# Editing a minibinder against an FkbM methyltransferase domain

The target is a methyltransferase FkbM domain-containing protein from Hyphomicrobiales: MPTVEHLEPLRSLAPSTIIDVGANKGQFSVAARHLFPNATIHAFEPLESERRGYRSVVAEPYKLHHQALGAVKGKAPFFVASRADSSSLLVPGKNQEVAYGVSRAKTIEVEVERLAEILDPQDLVEPVLLKLDVQGAELEVLEGAETILPAVDAVYCEMSFIELYQRQPTANKVISILDRYDFVLRGVFNISRTKPFGQTQADFLFVKETKQIT

The starting design is a 72-residue minibinder: MNALFKAISFIVKQVDKLSDEQLEEYKKIQMEAAKAKNDKEFVEVFIEKFKEFAKKHGLEDLIEELEKEMSS

The predicted pose of the binder on its target:
Amino acid sequence: MPTVEHLEPLRSLAPSTIIDVGANKGQFSVAARHLFPNATIHAFEPLESERRGYRSVVAEPYKLHHQALGAVKGKAPFFVASRADSSSLLVPGKNQEVAYGVSRAKTIEVEVERLAEILDPQDLVEPVLLKLDVQGAELEVLEGAETILPAVDAVYCEMSFIELYQRQPTANKVISILDRYDFVLRGVFNISRTKPFGQTQADFLFVKETKQIT
Amino acid sequence: MNALFKAISFIVKQVDKLSDEQLEEYKKIQMEAAKAKNDKEFVEVFIEKFKEFAKKHGLEDLIEELEKEMSS
């Protein structure tokens, strides 16, 4: 059964600001709009075809950004995967192909920016939810978010237990940086399993220690 | 399982199955349902409007998916 257990903790948080990194065609933002009709969404998606779908299906208010988020501003290759939702700043690795049949189809150039350079923490209405699904680049997004993370109340992040993208940081590095901003793991959802590897990835919810959700 | 969350799950799953033009109509259905005063009314309005939308676009197989989702 696809689990909706993650929606209940998010509903209790009741964010006024949602930062949807790796927004794709707006799958997360659509759910968020239904749960939080008045929340402002800042969505980030480098693929124009995906942004077009996003604009078509997600209700306002939102701001849709074309930059990939990372630790260092610049231009970088972006590896468009055979399935668009698996596209990344990282090259798909052998395990990604074996587990999910995903391979790269082409490379484009995208603008990379730091989240700290795009958003001003003073403009974020609390509570703030940060959603990360950037296919292996989660650590670099967090490294570029130094001024934003203190203002964030919860992080919802897809992470892998095995290397799916070349040079992908381990889940424990992502957990370690979040711990430094006082985020504690609240729950694990939507565990993906494959025959050759067993559990390969899951969604992780982190909350600030003073913001426990029951 | 909560009916609202089942409806939301179904709503999200269809995003990748629809053209950009169909997504524009789909957004309107969702916005109309979002005017509901409570979760039960939201679900009822969404189901009614989605069935009309699916029939209009020849997507009747998605009605079966909706009925399965809501009854699970």

At the outset, binder helix 1 lies against a largely nonpolar target patch that includes Val4, Leu7, Ala31, His34 and Leu35. Helix 2 meets target Arg52, Ser56 and Val57, while helix 3 reaches target Arg11 and His34.

Every structure and outcome here is a computed prediction, not a laboratory measurement. Each trial edits the best design so far, called the baseline, and edits always name binder residues.

## Trial 1

Problem: Does Met1Phe/Ile8Met/Leu23Phe help or harm predicted binding?

Solution: It harms it greatly. In the baseline, Met1 touches target Val4, Ile8 sits among target Ala31, His34 and Leu35, and Leu23 rests on target Ser56 and Val57. The variant cannot be placed reliably. All three replacements remain hydrophobic, so shape may be the trouble, though no single edit can be blamed.

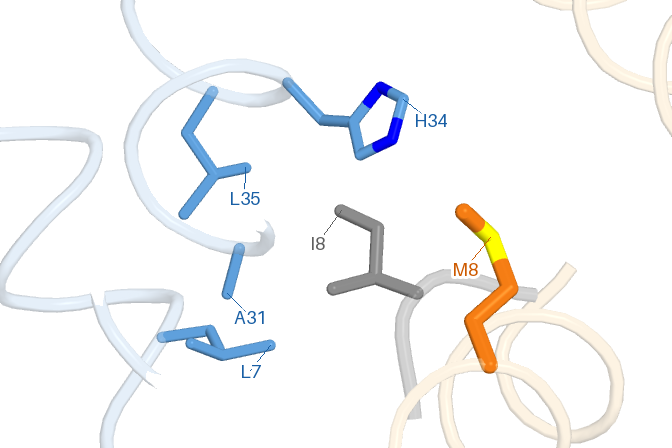
Ile8Met on the baseline pose, with the old side chain gray, the new one orange, and target Leu7, Ala31, His34 and Leu35 blue. Only one of the repeated predictions is pictured each time, with dashes for its possible hydrogen bonds; the description keeps to bonds found in a majority of the models.

## Trial 2

Problem: How does Phe5Arg/Ser9Met/Lys13Glu compare with the baseline in predicted affinity?

Solution: It falls far short. Phe5 nestles among target Val4, Leu7, Glu8, Arg11 and Leu35, whereas Arg5 only grazes the target's N-terminus and Asn190. Met9 gains target Met1, and position 13 makes no lasting contact either way. The binder shifts, taking Ile8 off target His34 and Leu35. Lost aromatic packing plausibly contributes.

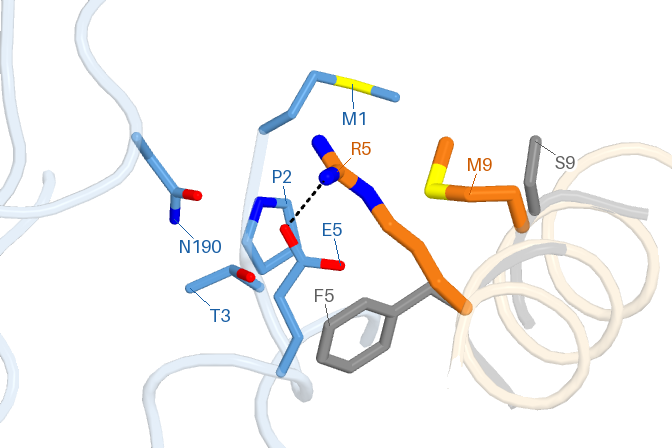
Phe5Arg and Ser9Met near target Met1, Pro2, Thr3 and Asn190, with the old binder overlaid on the new pose.

## Trial 3

Problem: Is Phe42Leu predicted to be affinity-enhancing, affinity-reducing or neutral?

Solution: Strongly affinity-reducing, as modelled. Phe42, on helix 3, leans against target His34; with leucine, no dependable pose emerges. A flat ring probably suits the histidine better than a smaller, branched chain does.

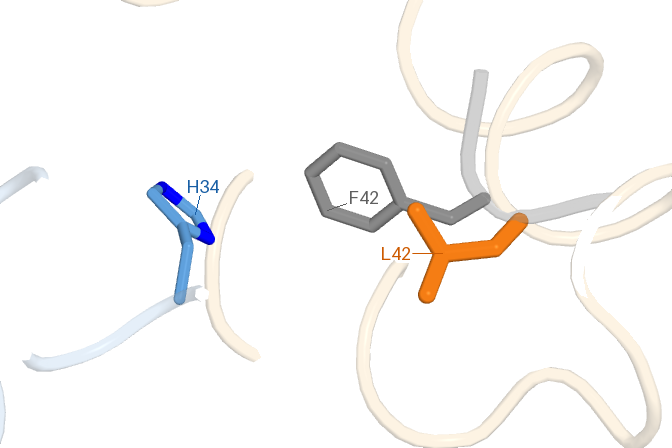
Phe42Leu beside target His34, overlaid on the baseline pose.

## Trial 4

Problem: Is Leu23Met expected to help or harm binding?

Solution: It is expected to harm it badly. Leu23, on helix 2, covers target Ser56 and Val57, while the variant's placement is uncertain. Methionine is also nonpolar but is unbranched and more flexible, suggesting that leucine's shape matters here.

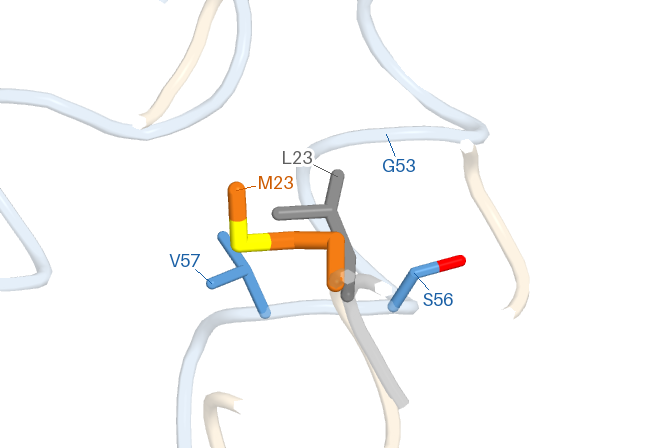
Leu23Met near target Gly53, Ser56 and Val57, overlaid on the baseline pose.

## Trial 5

Problem: Where does Leu4Val/Phe5Ile/Val12Phe stand against the baseline in computed affinity?

Solution: Far below it. Leu4 only brushes the target, but Phe5 occupies the patch around target Leu7, and Val12 fits against target Gln27 and Ala31. The variant has no trustworthy pose. Removing one ring may cost packing, and adding another may cause crowding; these effects cannot be separated.

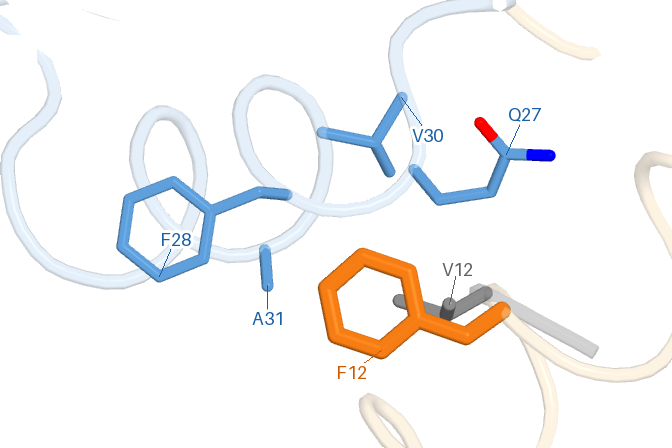
Val12Phe near target Gln27, Phe28, Val30 and Ala31, overlaid on the baseline pose.

## Trial 6

Problem: Does Phe5Tyr enhance predicted affinity, reduce it or leave it unchanged?

Solution: It enhances it. Tyrosine keeps the ring against target Leu7, Glu8 and Arg11, gives up target Val4 and Leu35, and adds a hydrogen bond to that glutamate. Its hydroxyl likely suits the patch's polar rim. Phe5Tyr joins the baseline.

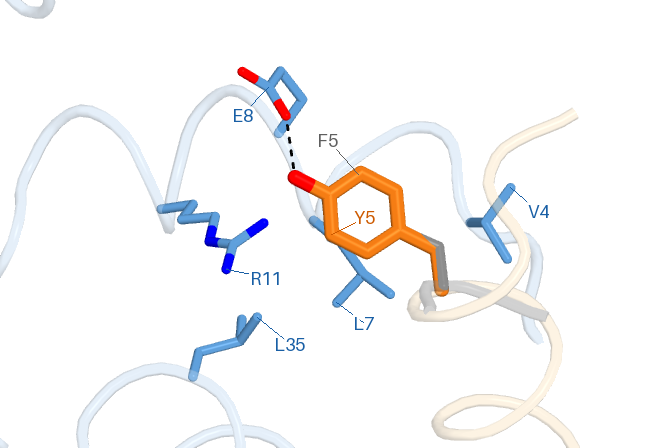
Phe5Tyr among target Val4, Leu7, Glu8, Arg11 and Leu35.

## Trial 7

Problem: Does Asp20Lys/Leu23Phe/Gln30Leu help or harm modelled binding?

Solution: It harms it severely. Asp20 forms a salt bridge with target Arg52, Leu23 contacts target Gly53, Ser56 and Val57, and Gln30 hydrogen-bonds to target His34. No convincing pose remains after the edits. Charge repulsion, added bulk and a lost hydrogen bond are all possible causes.

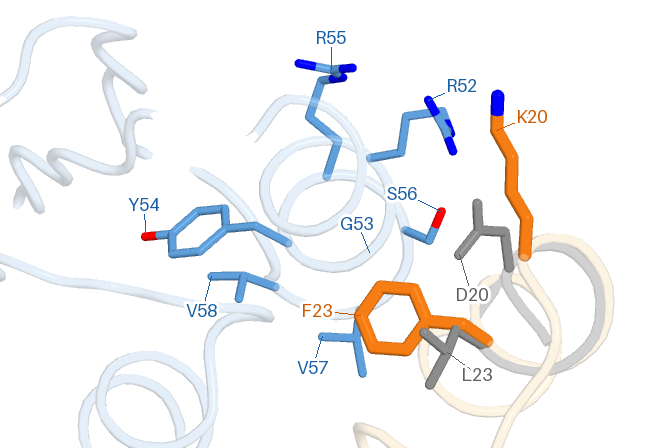
Leu23Phe and Asp20Lys along target Arg52 through Val58, overlaid on the baseline pose.

## Trial 8

Problem: How does the predicted affinity of Tyr5Glu/Val15Thr/Val45Leu compare with the baseline's?

Solution: The variant outperforms the baseline. Position 5 leaves target Glu8 and Arg11, now touching target Val4 and Leu7 and hydrogen-bonding to the latter's backbone. Position 15 trades target Lys25, Gln27 and Val57 for Gly53, and its backbone hydrogen-bonds to target Arg52. Position 45 has no steady contact before or after.

The binder also moves: Leu4 gains target His34, and Ile8 exchanges target Leu7, His34 and Leu35 for Gln27 and Val30. The gain may come from this new seating, with no one edit earning the credit. All three carry forward.

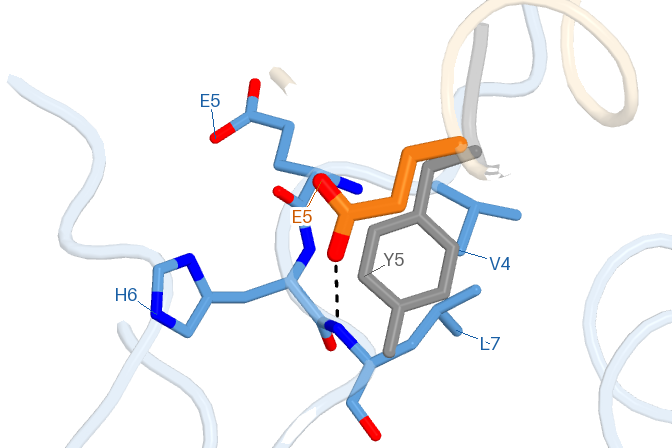
Tyr5Glu near target Val4, Glu5, His6 and Leu7, with the old binder overlaid on the new pose.

## Trial 9

Problem: Would you class Ile8Val/Ser9Ile/Ser19Glu as enhancing, reducing or neutral for predicted affinity?

Solution: Sharply reducing. The shorter Val8 keeps target Gln27 and Val30 but loses target Val4 and Ala31. Position 9 loses its faint contacts, and position 19 still just skims target Arg52. The pose shifts, separating Leu23 from target Arg52 and Met31 from target Ala59. Thinner packing at position 8 is a plausible contributor.

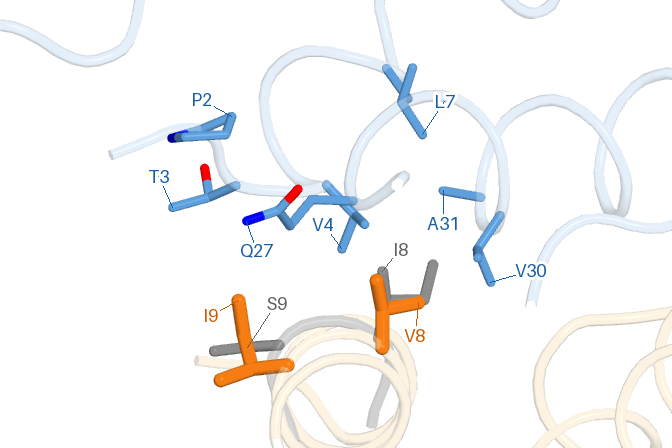
Ile8Val and Ser9Ile with target Thr3, Val4, Gln27, Val30 and Ala31.

## Trial 10

Problem: Does Ser9Asn help or harm predicted binding?

Solution: Neither, really. Serine grazes target Thr3 and Val4, and asparagine grazes target Pro2. Exchanging small polar residues at the interface's edge apparently matters little. The baseline keeps Ser9.

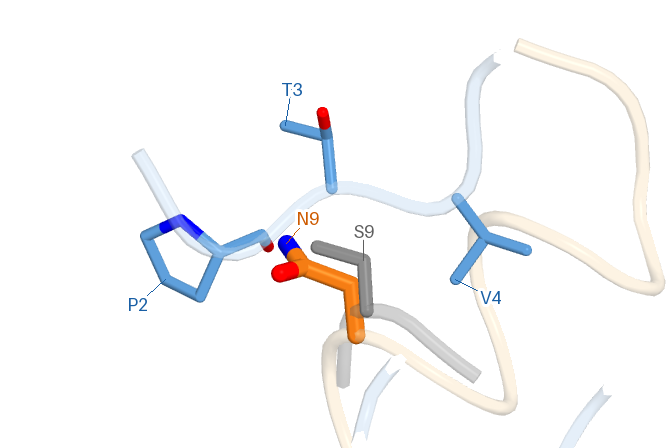
Ser9Asn near target Pro2, Thr3 and Val4.

## Trial 11

Problem: How does Ser19Gln/Asp20Val/Leu23Tyr fare against the baseline in modelled affinity?

Solution: It falls far behind. Ser19, in a loop, is peripheral, but Asp20 pairs with target Arg52, and Leu23 lies against target Arg52 and Ser56. The variant finds no reliable placement. Valine cannot form the salt bridge, and tyrosine may fit poorly in leucine's space.

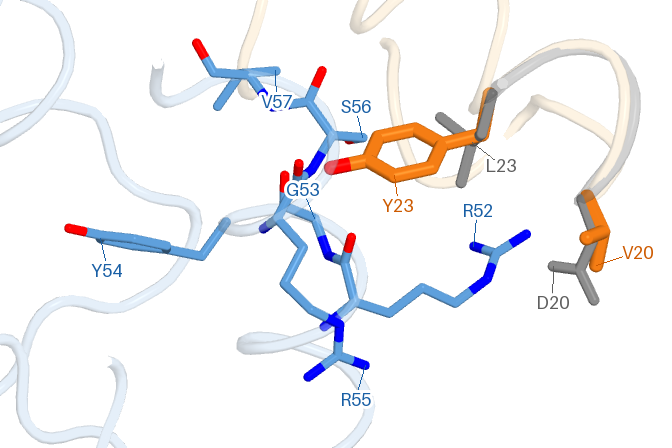
Leu23Tyr and Asp20Val along target Arg52 through Val57, overlaid on the baseline pose.

## Trial 12

Problem: Is Glu5Ser predicted to be affinity-enhancing, affinity-reducing or neutral?

Solution: Strongly affinity-reducing, by prediction. Serine hydrogen-bonds to target Glu5 and the backbone of target Val4, but loses the packing on target Val4 and Leu7. Binder Asn2 also bonds to target Glu5, Ile8 trades target Gln27 for His34, and Asp39 loses its salt bridge to target Arg11 and hydrogen bond to target His34. The new bonds seemingly cannot repay these losses; serine may be too short to pack here.

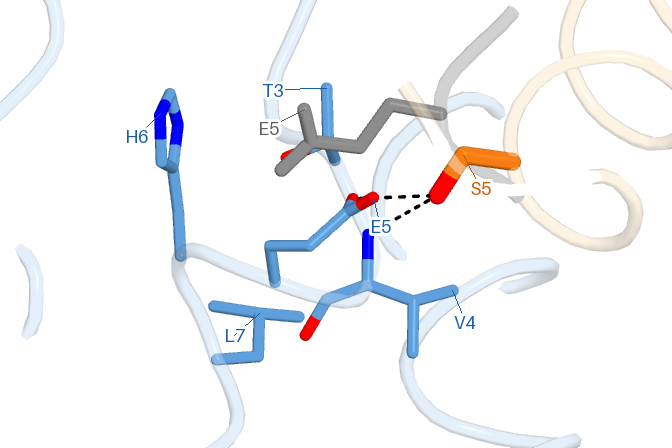
Glu5Ser beside target Thr3 through Leu7.

## Trial 13

Problem: Does Leu23Arg/Tyr26Trp/Lys27Arg help or harm computed binding?

Solution: It does great harm. In the baseline, Leu23 and Lys27 both touch target Ser56, and Tyr26 meets target Val57. The variant cannot be positioned with confidence. All three side chains grow, and Arg23 would bring positive charge near target Arg52, so crowding or repulsion may be responsible.

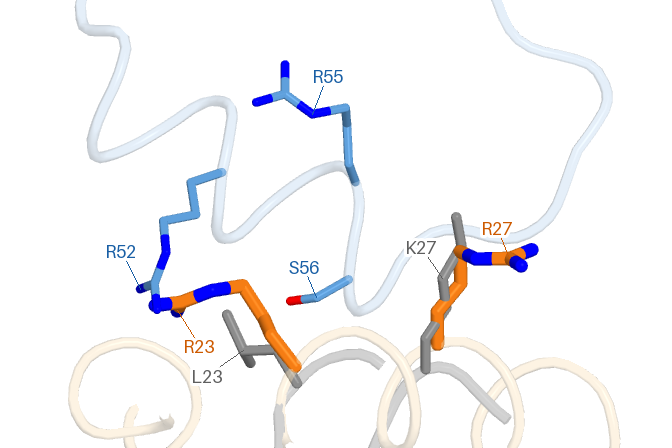
Lys27Arg and Leu23Arg near target Arg52, Arg55 and Ser56, overlaid on the baseline pose.

## Trial 14

Problem: How does Gln30Met compare with the baseline in expected affinity?

Solution: It comes out ahead. Both side chains reach from helix 2 to target Val57, so the contacts alone do not explain the gain. Methionine may simply fit that nonpolar neighbour more snugly. Gln30Met joins the baseline.

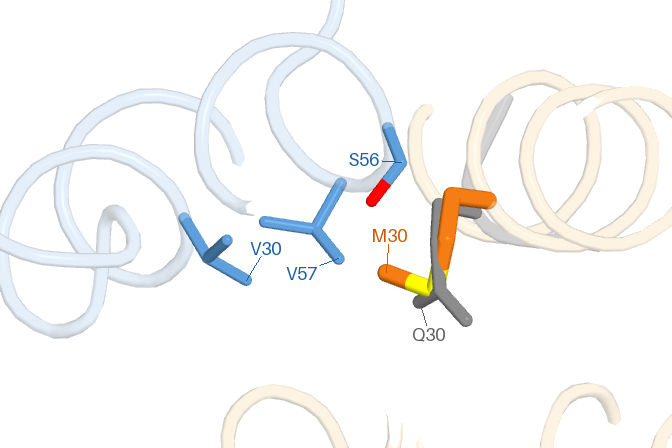
Gln30Met with target Val30, Ser56 and Val57.

## Trial 15

Problem: Is Ala34Trp enhancing, reducing or neutral for predicted affinity?

Solution: Greatly reducing. Alanine scarcely reaches target Arg33 and Ala59, whereas tryptophan presses on both and on target Val57 and Val58. Binder Glu5 also gains contact with target Thr3 and a hydrogen bond to the backbone of target Val4. These added contacts do not explain the loss, though accommodating the large ring may strain the interface.

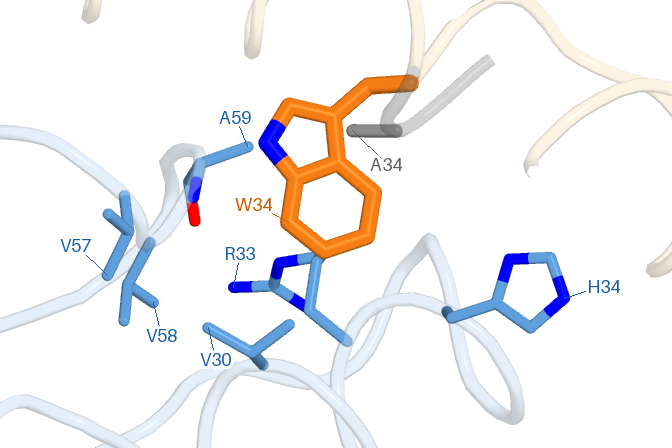
Ala34Trp with target Arg33, His34, Val57, Val58 and Ala59.

## Trial 16

Problem: Does Glu5Leu/Tyr26Phe/Met30Asn help or harm predicted binding?

Solution: It makes little difference. Leu5 keeps target Val4 but loses the hydrogen bond to target His6. Phe26 loosens contact with target Val57, while Asn30 retains that neighbour and bonds to the backbone of target Ser56. Met31 gains target Val57 and Val58, but Asp39 loses its bridge to target Arg11 and Phe42 leaves target His34. Gains and losses may cancel, and the baseline stands.

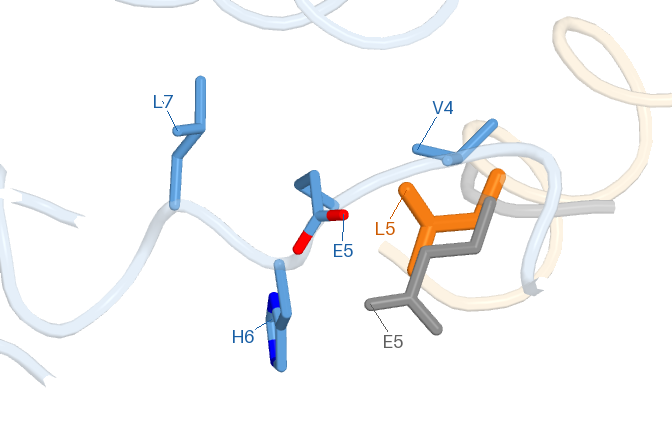
Glu5Leu beside target Val4, Glu5, His6 and Leu7.

## What this target wants

The best design comes from trial 14: MNALEKAISFIVKQTDKLSDEQLEEYKKIMMEAAKAKNDKEFVELFIEKFKEFAKKHGLEDLIEELEKEMSS

It carries Phe5Glu/Val15Thr/Gln30Met/Val45Leu, has a confidently modelled interface, and is predicted to bind far better than the starting design.

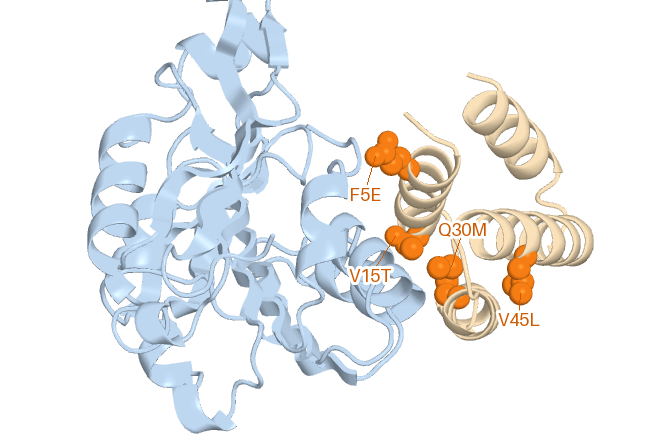
The final complex, with the target pale blue, the binder pale orange and side chains that differ from the start as orange spheres.

On helix 1, the predictions favor hydrophobic Ile8 against target Gln27, Val30 and Ala31, with compact Val12 alongside and Thr15 near target Arg52 and Gly53. That evidence comes from combined edits. Position 5 depends on the pose: tyrosine improves the original seating, while the later one appears to need enough side chain to pack against target Val4, as glutamate does and leucine can alongside other edits.

On helix 2, they favor acidic Asp20 opposite target Arg52, leucine at position 23, and methionine at position 30 against target Val57. On helix 3, they favor aromatic Phe42 by target His34 and acidic Asp39 by target Arg11, although one variant loses both contacts without a net penalty.

The predictions argue against replacing Leu23, even with methionine, and against serine at position 5, leucine at position 42 or tryptophan at position 34. Extra contacts alone do not make a better design here, so judge each edit by how the whole binder sits afterward.